Target, CRISPR type III-B/RAMP module-associated protein Cmr5: MSKLAELFENEAIKDFGKALRRALRIGEDYSSLVELEYVESKEQFVEAIKRFLRRYETLAKKGYKGKPLTRPKETSLVELMRLVDEYGVKLVRSALISYTLVKGGEENE

Starting nanobody, numbered sequentially along the chain: QVQLQESGGGLVQAGGSLRLSCAASGNIDDILIIGWYRQAPGKERELVASIFSFWSSNYADSVKGRFTISRDNAKNTVYLQMNSLKPEDTAVYYCAALRFTNLKSVRPTPSEMDYWGQGTQVTVSS

Predicted complex (target, then binder):
């Protein structure tokens, strides 16, 4: 199995990918995906994730159809940092972007 | 460099309350977690409560329901409200901070923390 395929099945990639997808579809947050596409270092990746989480907190509090949005788990953030150390930034960003764009319609909540 | 300054410690009777403050200064943009740890005489430092920059707080089981951690982002200050204090809460309380890039667990051990304050004594009398 390719490294990208392994990442695509990782629970932290799914958790953050779902959050990115909610931000895109509900909040029109195209900026988070653009920022991720251009990260080349762990420091840039961290900054992109920090900016995403700040935007997401605002959106999550505002909610959708009367419900607050599900936030990514802290355990997923821990795992995401580990994946960056193990696989490198470029593979992790590709997995996140691919999950956000490809899996968008199948996981209703 | 990050500097952490604790305040609010002191002597209090059992059942009483104290509020600790931890003011953070310096290069704090990269800080993800600020937490309170305590060390009783002859014991190791242990997590009391921590707060993530964006959304969640964690508590040791022995303080759940009695202690509340909170944050004032405008002042870069984290508070620990300690209610229903017990003699076993007597310890030196330390503020500690962890950078985003060094996150390895949701309940960081003392050895994982990047920056430490000097500590403030809390003494709870019977």
């Amino acid at each position: 199995m390719s490294k990208l395929a392994e990442l695509f099945e990782n629970e932290a990639i799914k958790d953050f990918g779902k959050a990115l997808r909610r931000a895109l579809r509900i909040g029109e947050d195209y900026s988070s995906l653009v920022e991720l596409e251009y990260v080349e270092s762990k420091e840039q990746f961290v900054e992109a994730i920090k900016r995403f989480l700040r935007r997401y907190e605002t959106l999550a509090k505002k909610g959708y159809k009367g419900k607050p949005l599900t936030r990514p788990k802290e355990t997923s953030l821990v795992e995401l940092m580990r994946l960056v150390d193990e696989y490198g930034v470029k593979l992790v960003r590709s997995a996140l972007i691919s999950y956000t764009l490809v899996k968008g319609g199948e996981e209703n909540e | 460099q990050v500097q952490l300054q604790e305040s609010g410690g002191g002597l209090v009777q059992a059942g009483g309350s104290l509020r600790l403050s931890c003011a953070a200064s310096g290069n704090i943009d990269d800080i993800l977690i600020i937490g309170w740890y305590r060390q009783a005489p002859g014991k190791e430092r242990e997590l009391v409560a921590s707060i993530f920059s964006f959304w969640s707080s964690n508590y040791a089981d022995s303080v759940k329901g009695r202690f509340t951690i909170s944050r004032d982002n405008a002042k870069n200050t984290v508070y620990l409200q300690m209610n229903s204090l017990k003699p076993e809460d007597t310890a030196v309380y330390y503020c500690a901070a962890l950078r985003f890039t060094n996150l390895k667990s949701v309940r960081p051990t003392p050895s994982e923390m990047d920056y430490w304050g000097q500590g403030t004594q809390v003494t709870v009398s019977s």

All structures and binding effects here are computed predictions, not measurements.

## Design 1: F54Y/S105P

In the starting nanobody, our baseline, F54 in CDR2 rests against target L53 and R54, while S105 in CDR3 grazes target V78. Is binding enhanced by F54Y/S105P?

Result: No, predicted binding is greatly diminished. No reliable pose emerges, so the contacts offer no explanation. Tyrosine adds a hydroxyl and proline restricts the backbone; either could be responsible.

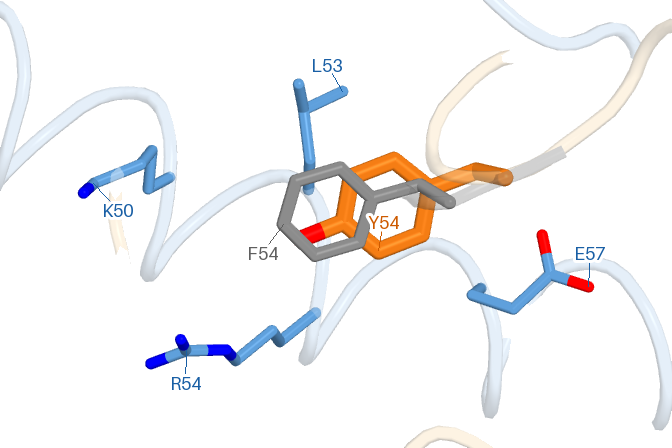
F54Y near target K50, L53, R54 and E57, with the old side chain gray, the new one orange and target residues blue. Dashes in these pictures mark polar contacts in a single prediction; a bond that most other predictions lack is treated as absent in the text.

## Design 2: F100L/V106P

In CDR3, F100 lies against target V46, K50, L77 and M81, and V106 against target E74 and T75. Which way does F100L/V106P shift affinity?

Result: Downward; affinity likely drops sharply. The binder cannot be placed with confidence. Losing the ring or constraining the loop might be the cause.

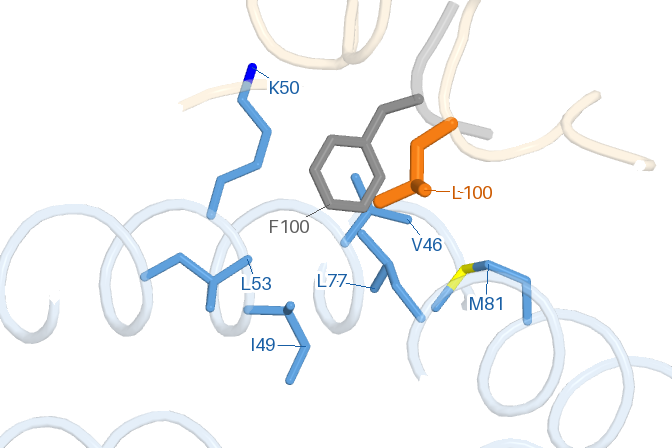
F100L near target V46, K50, L77 and M81.

## Design 3: F54W/K104I

Binder F54 contacts target L53 and R54, and K104 in CDR3 only brushes target V78. Should we worry that F54W/K104I might wreck binding?

Result: Yes, binding is predicted to worsen. Without a dependable pose, we cannot tell whether the bulkier ring or the lost lysine is to blame.

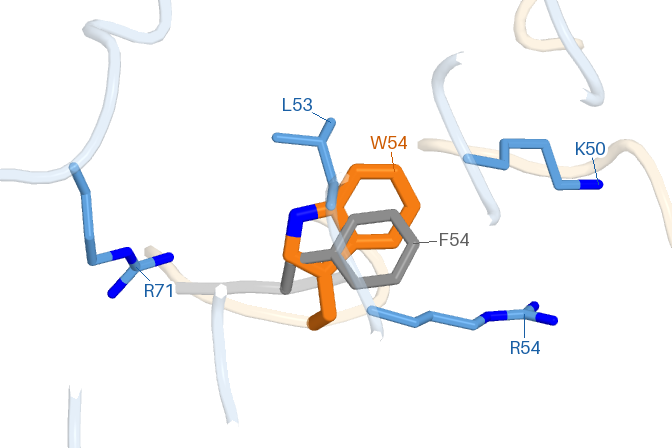
F54W near target K50, L53, R54 and R71.

## Design 4: T101I

T101 in CDR3 touches target V46 and hydrogen-bonds through its backbone to target K42. If the baseline acquires T101I, where does binding move?

Result: Upward, most likely, and by a lot. Isoleucine packs against target K42, E43 and V46, and the neighboring binder F100 gains target I49 and L53. Keeping threonine's branched shape while adding nonpolar surface probably seats the loop more snugly. This becomes the baseline.

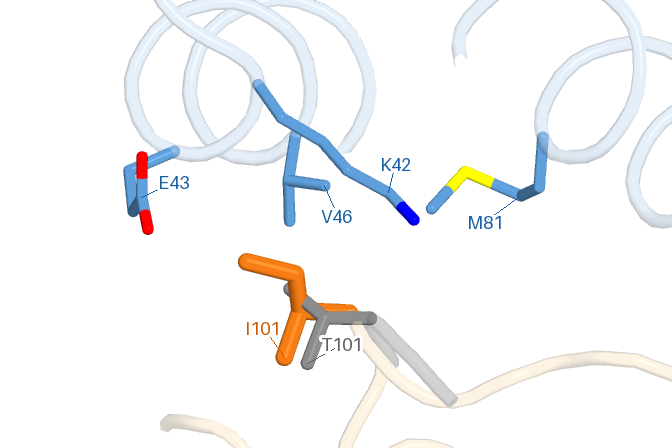
T101I near target K42, E43 and V46.

## Design 5: I101L

Binder I101 sits against target K42, E43 and V46. Could I101L give a tighter hold?

Result: No, the predicted hold is looser. Leucine keeps K42 and E43 but loses V46. It is the same size as isoleucine but branches farther from the backbone, so shape seems to matter here.

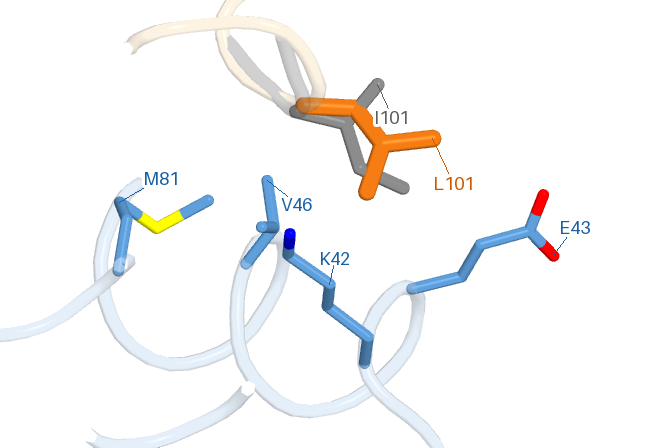
I101L near target K42, E43 and V46.

## Design 6: F54L/S105D

Binder F54 leans on target L53 and R54, and binder S105 skims target V78. Does F54L/S105D enhance binding?

Result: No, modelled binding is diminished. L54 retains only target L53, D105 still hardly reaches V78, and binder W55 loses target P72. A flat ring may cover the target's arginine better than leucine does, though the added charge could also contribute.

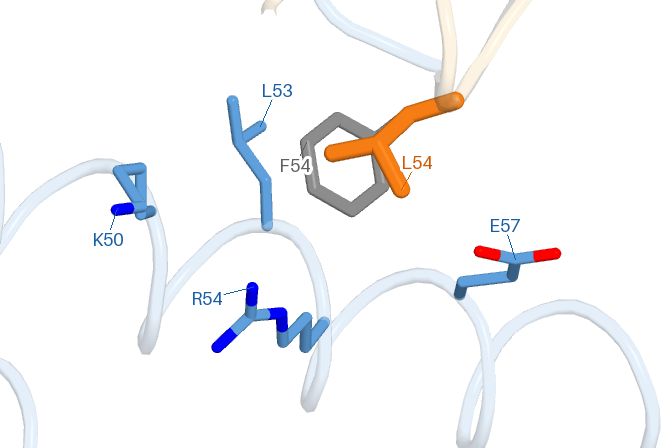
F54L near target L53 and R54.

## Design 7: W55F/S56G

In CDR2, W55 contacts target L53, R71, P72, E74 and L77 and hydrogen-bonds to the P72 backbone. Binder S56 hydrogen-bonds to target E74. In which direction does W55F/S56G shift affinity?

Result: Upward; affinity likely rises. F55 lies against target L53, P72, K73, E74 and L77, while G56 makes no lasting contact. Both hydrogen bonds prove dispensable in the model. A smaller ring beside a flexible glycine may settle more comfortably, but their contributions cannot be separated. Both changes join the baseline.

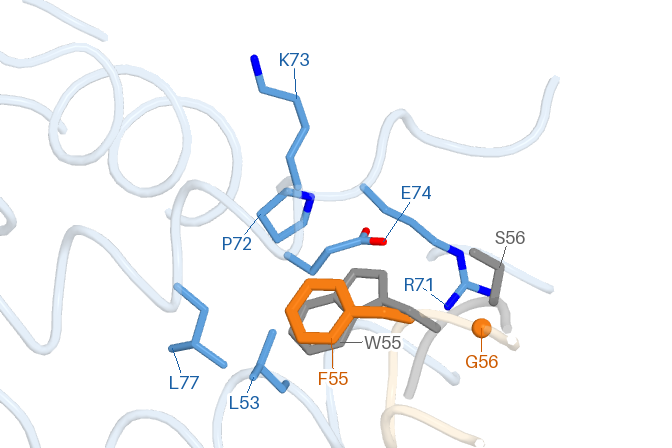
W55F/S56G near target L53, R71, P72, K73, E74 and L77.

## Design 8: F52W/I101N

F52 in CDR2 touches target E74 and L77, and binder I101 touches target K42, E43 and V46. Is there reason to fear F52W/I101N?

Result: Yes, binding is expected to weaken. W52 keeps only E74. N101 touches V46 and makes a backbone hydrogen bond to K42, but no longer packs against K42 or E43. Lost packing at either position may outweigh a new backbone hydrogen bond from binder G56 to target E74.

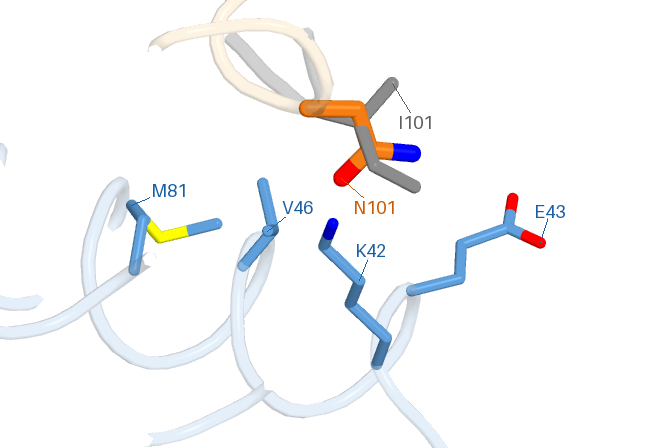
I101N near target K42, E43 and V46.

## Design 9: F100P

Binder F100 now spans target V46, I49, K50, L53, L77 and M81. Suppose the baseline takes on F100P: which way does binding go?

Result: Downward, most likely, and steeply. Proline reaches only V46, and binder F54 loses a contact with target K50. This lone change suggests that the largely hydrophobic patch needs a side chain with reach, although proline may also distort the loop.

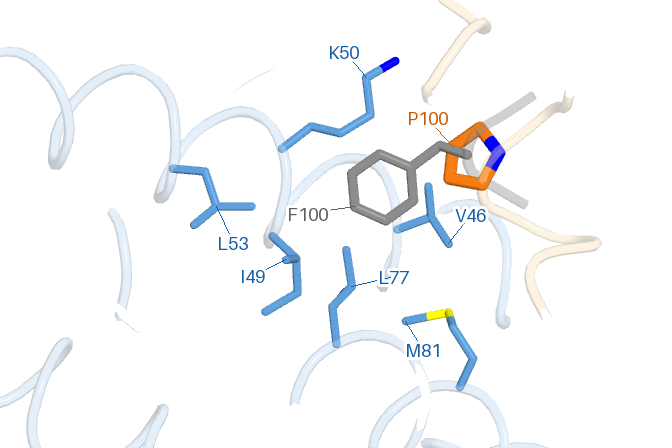
F100P near target V46, I49, K50, L53, L77 and M81.

## Design 10: N58K/F100M

N58 in CDR2 is at the fringe of target E74, while binder F100 covers the patch just described. Could N58K/F100M tighten the hold?

Result: No, the predicted hold stays similar. K58 forms a salt bridge with E74, while M100 keeps target V46, K50 and L77 but gives up I49, L53 and M81. A gain and a loss may cancel, or both may be minor. Neither change is carried forward.

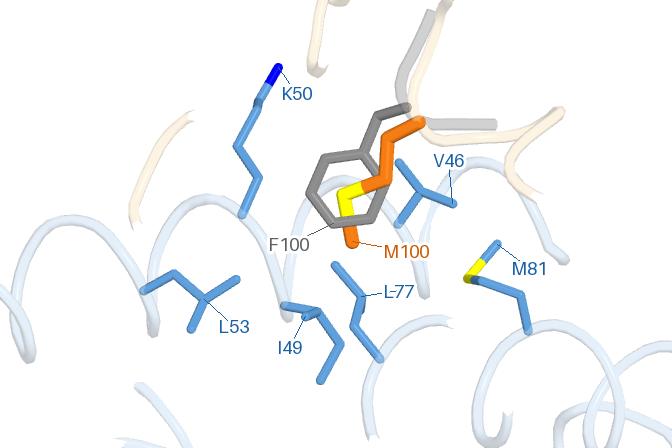
F100M near target V46, I49, K50, L53, L77 and M81.

## Design 11: I28L

I28 in CDR1 has no consistent contact with the target. Is binding enhanced by I28L?

Result: No, predicted binding is essentially unaltered. Leucine makes no stable contact either, which probably explains the indifference. The baseline keeps I28.

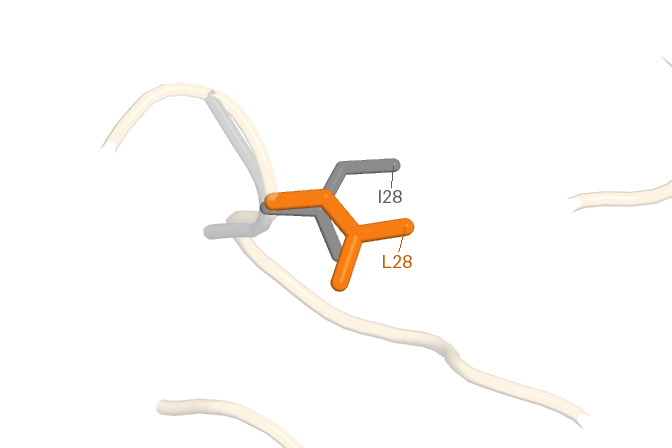
I28L, with no target residue close enough to draw.

## Design 12: F52M/N58K

Binder F52 rests on target E74 and L77, and binder N58 scarcely meets E74. Which way does F52M/N58K move affinity?

Result: Upward; affinity likely rises. M52 packs against E74 alone, and K58 again pairs with that glutamate. The opposite charges plausibly help, and flexible methionine may accommodate the pairing, but neither change is tested alone. The pair enters the baseline.

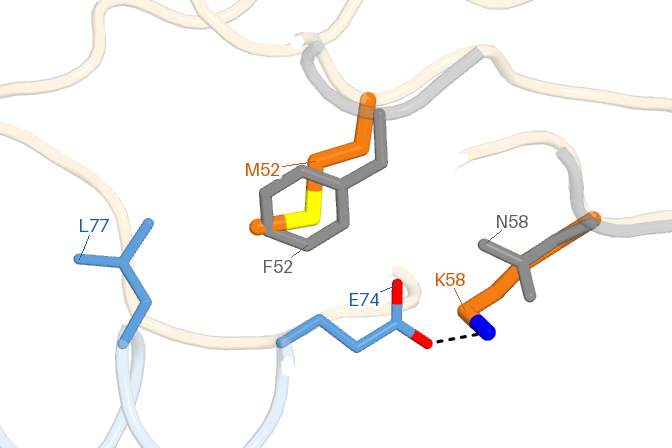
F52M/N58K near target E74 and L77.

## Design 13: F54L/I101H

Binder F54 contacts target K50, L53 and R54. Binder I101 packs against target K42, E43 and V46, with a backbone hydrogen bond to K42. Should F54L/I101H worry us?

Result: Yes, binding is predicted to worsen greatly. L54 loses K50, and H101 retains only its contacts with K42. In CDR1, the salt bridge to target K50 passes from binder D29 to D30. Reduced packing at both changed positions is a plausible cause.

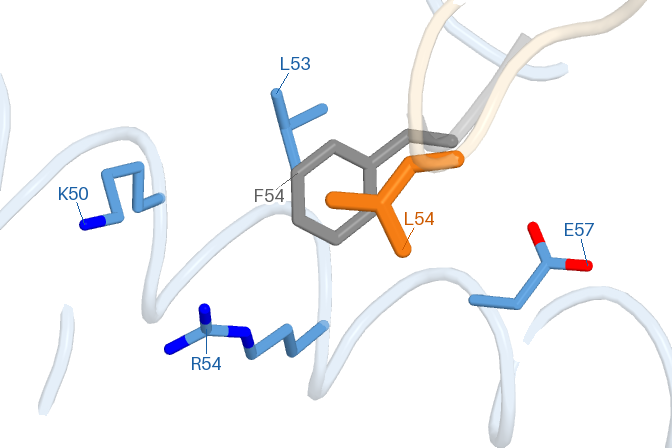
F54L near target K50, L53 and R54.

## Design 14: M52R

Binder M52 lies against target E74. If the baseline acquires M52R, where does binding head?

Result: Downward, most likely. R52 touches E74 and forms a salt bridge with it, but binder K58 loses its own bridge, and binder L103 loses target M81. The two positive side chains seem to compete for one glutamate.

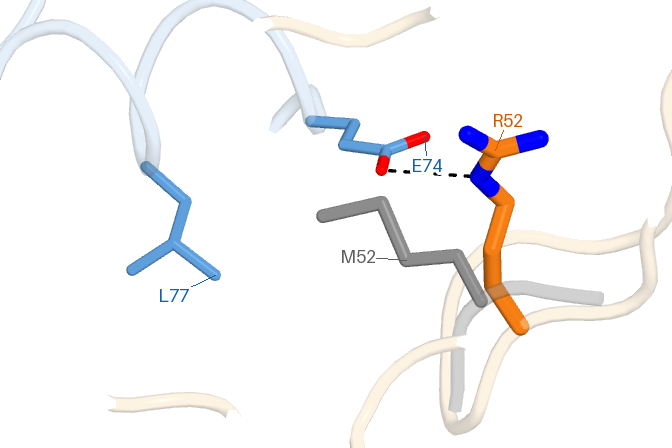
M52R near target E74 and L77.

## Design 15: F100V

In this baseline, binder F100 contacts target V46, K50, L53, L77 and M81. Could F100V give a tighter grip?

Result: No, the modelled grip is much looser. Valine reaches only V46 and K50. Binder D29 loses salt bridges to target K50 and R54, although binder D30 picks up K50 and binder L32 meets target L77. Valine is hydrophobic but apparently too short to span the patch.

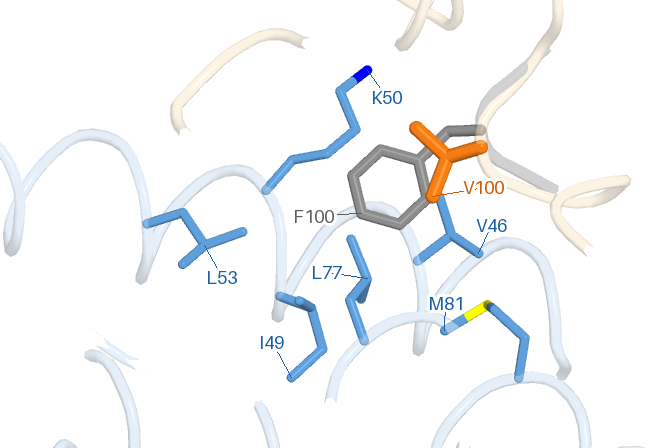
F100V near target V46, K50, L53, L77 and M81.

## Design 16: F100E

Binder F100 still covers target V46, K50, L53, L77 and M81. Is binding enhanced by F100E?

Result: No, predicted binding is diminished, though less than with valine. E100 touches V46 and K50 and forms a salt bridge with K50, but sits near the like-charged target E47. Binder D29 again loses its salt bridges. The new ion pair probably only partly offsets the lost hydrophobic contact.

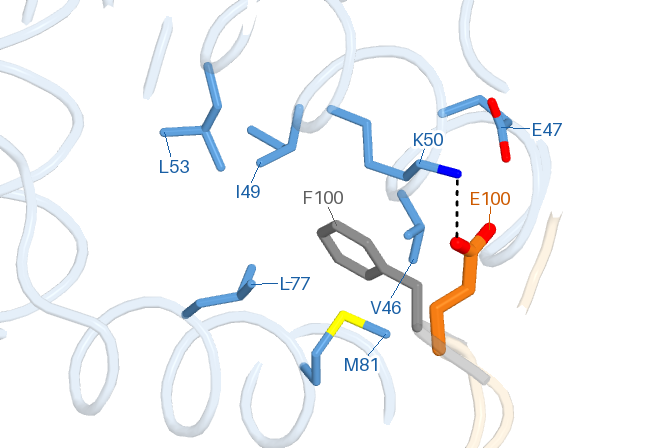
F100E near target V46, E47, K50, L53, L77 and M81.

## What this target wants

The best design is Design 12, which carries F52M/W55F/S56G/N58K/T101I and is predicted to bind far better than the start, with a confidently modelled interface.

Its sequence: QVQLQESGGGLVQAGGSLRLSCAASGNIDDILIIGWYRQAPGKERELVASIMSFFGSKYADSVKGRFTISRDNAKNTVYLQMNSLKPEDTAVYYCAALRFINLKSVRPTPSEMDYWGQGTQVTVSS

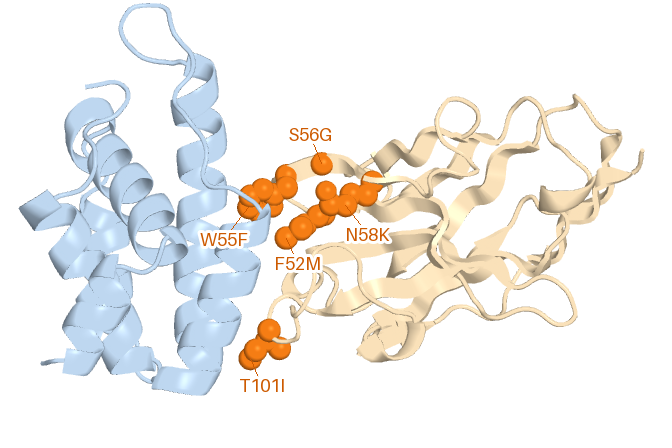
The final complex, with the target pale blue, the binder pale orange and side chains that differ from the start as orange spheres.

The predictions favor a large hydrophobic side chain at binder position 100, spanning target V46, K50, L53, L77 and M81. Phenylalanine serves well, and methionine holds level when paired with N58K. At binder 101 they favor isoleucine, whose shape fits target K42, E43 and V46.

In CDR2, they favor F54 against target K50, L53 and R54, although every replacement comes with a second change. They also favor F55 with G56, the ring reaching target L53, K73, E74 and L77, and M52 with K58, offering target E74 a single positive partner.

Binder D29 forms salt bridges with target K50 and R54 despite lying near E47, while binder L103 covers target L77, V78 and M81, and binder V106 meets target E74 and T75. None of these three is varied alone, so their preferences remain open.

The predictions argue against proline, valine or glutamate at binder 100, leucine at 101, and arginine at 52 alongside K58. Polar replacements at 101 and prolines at 105 or 106 also fare poorly, though only tested in pairs. A new salt bridge is not expected to pay when it costs packing or displaces an existing one.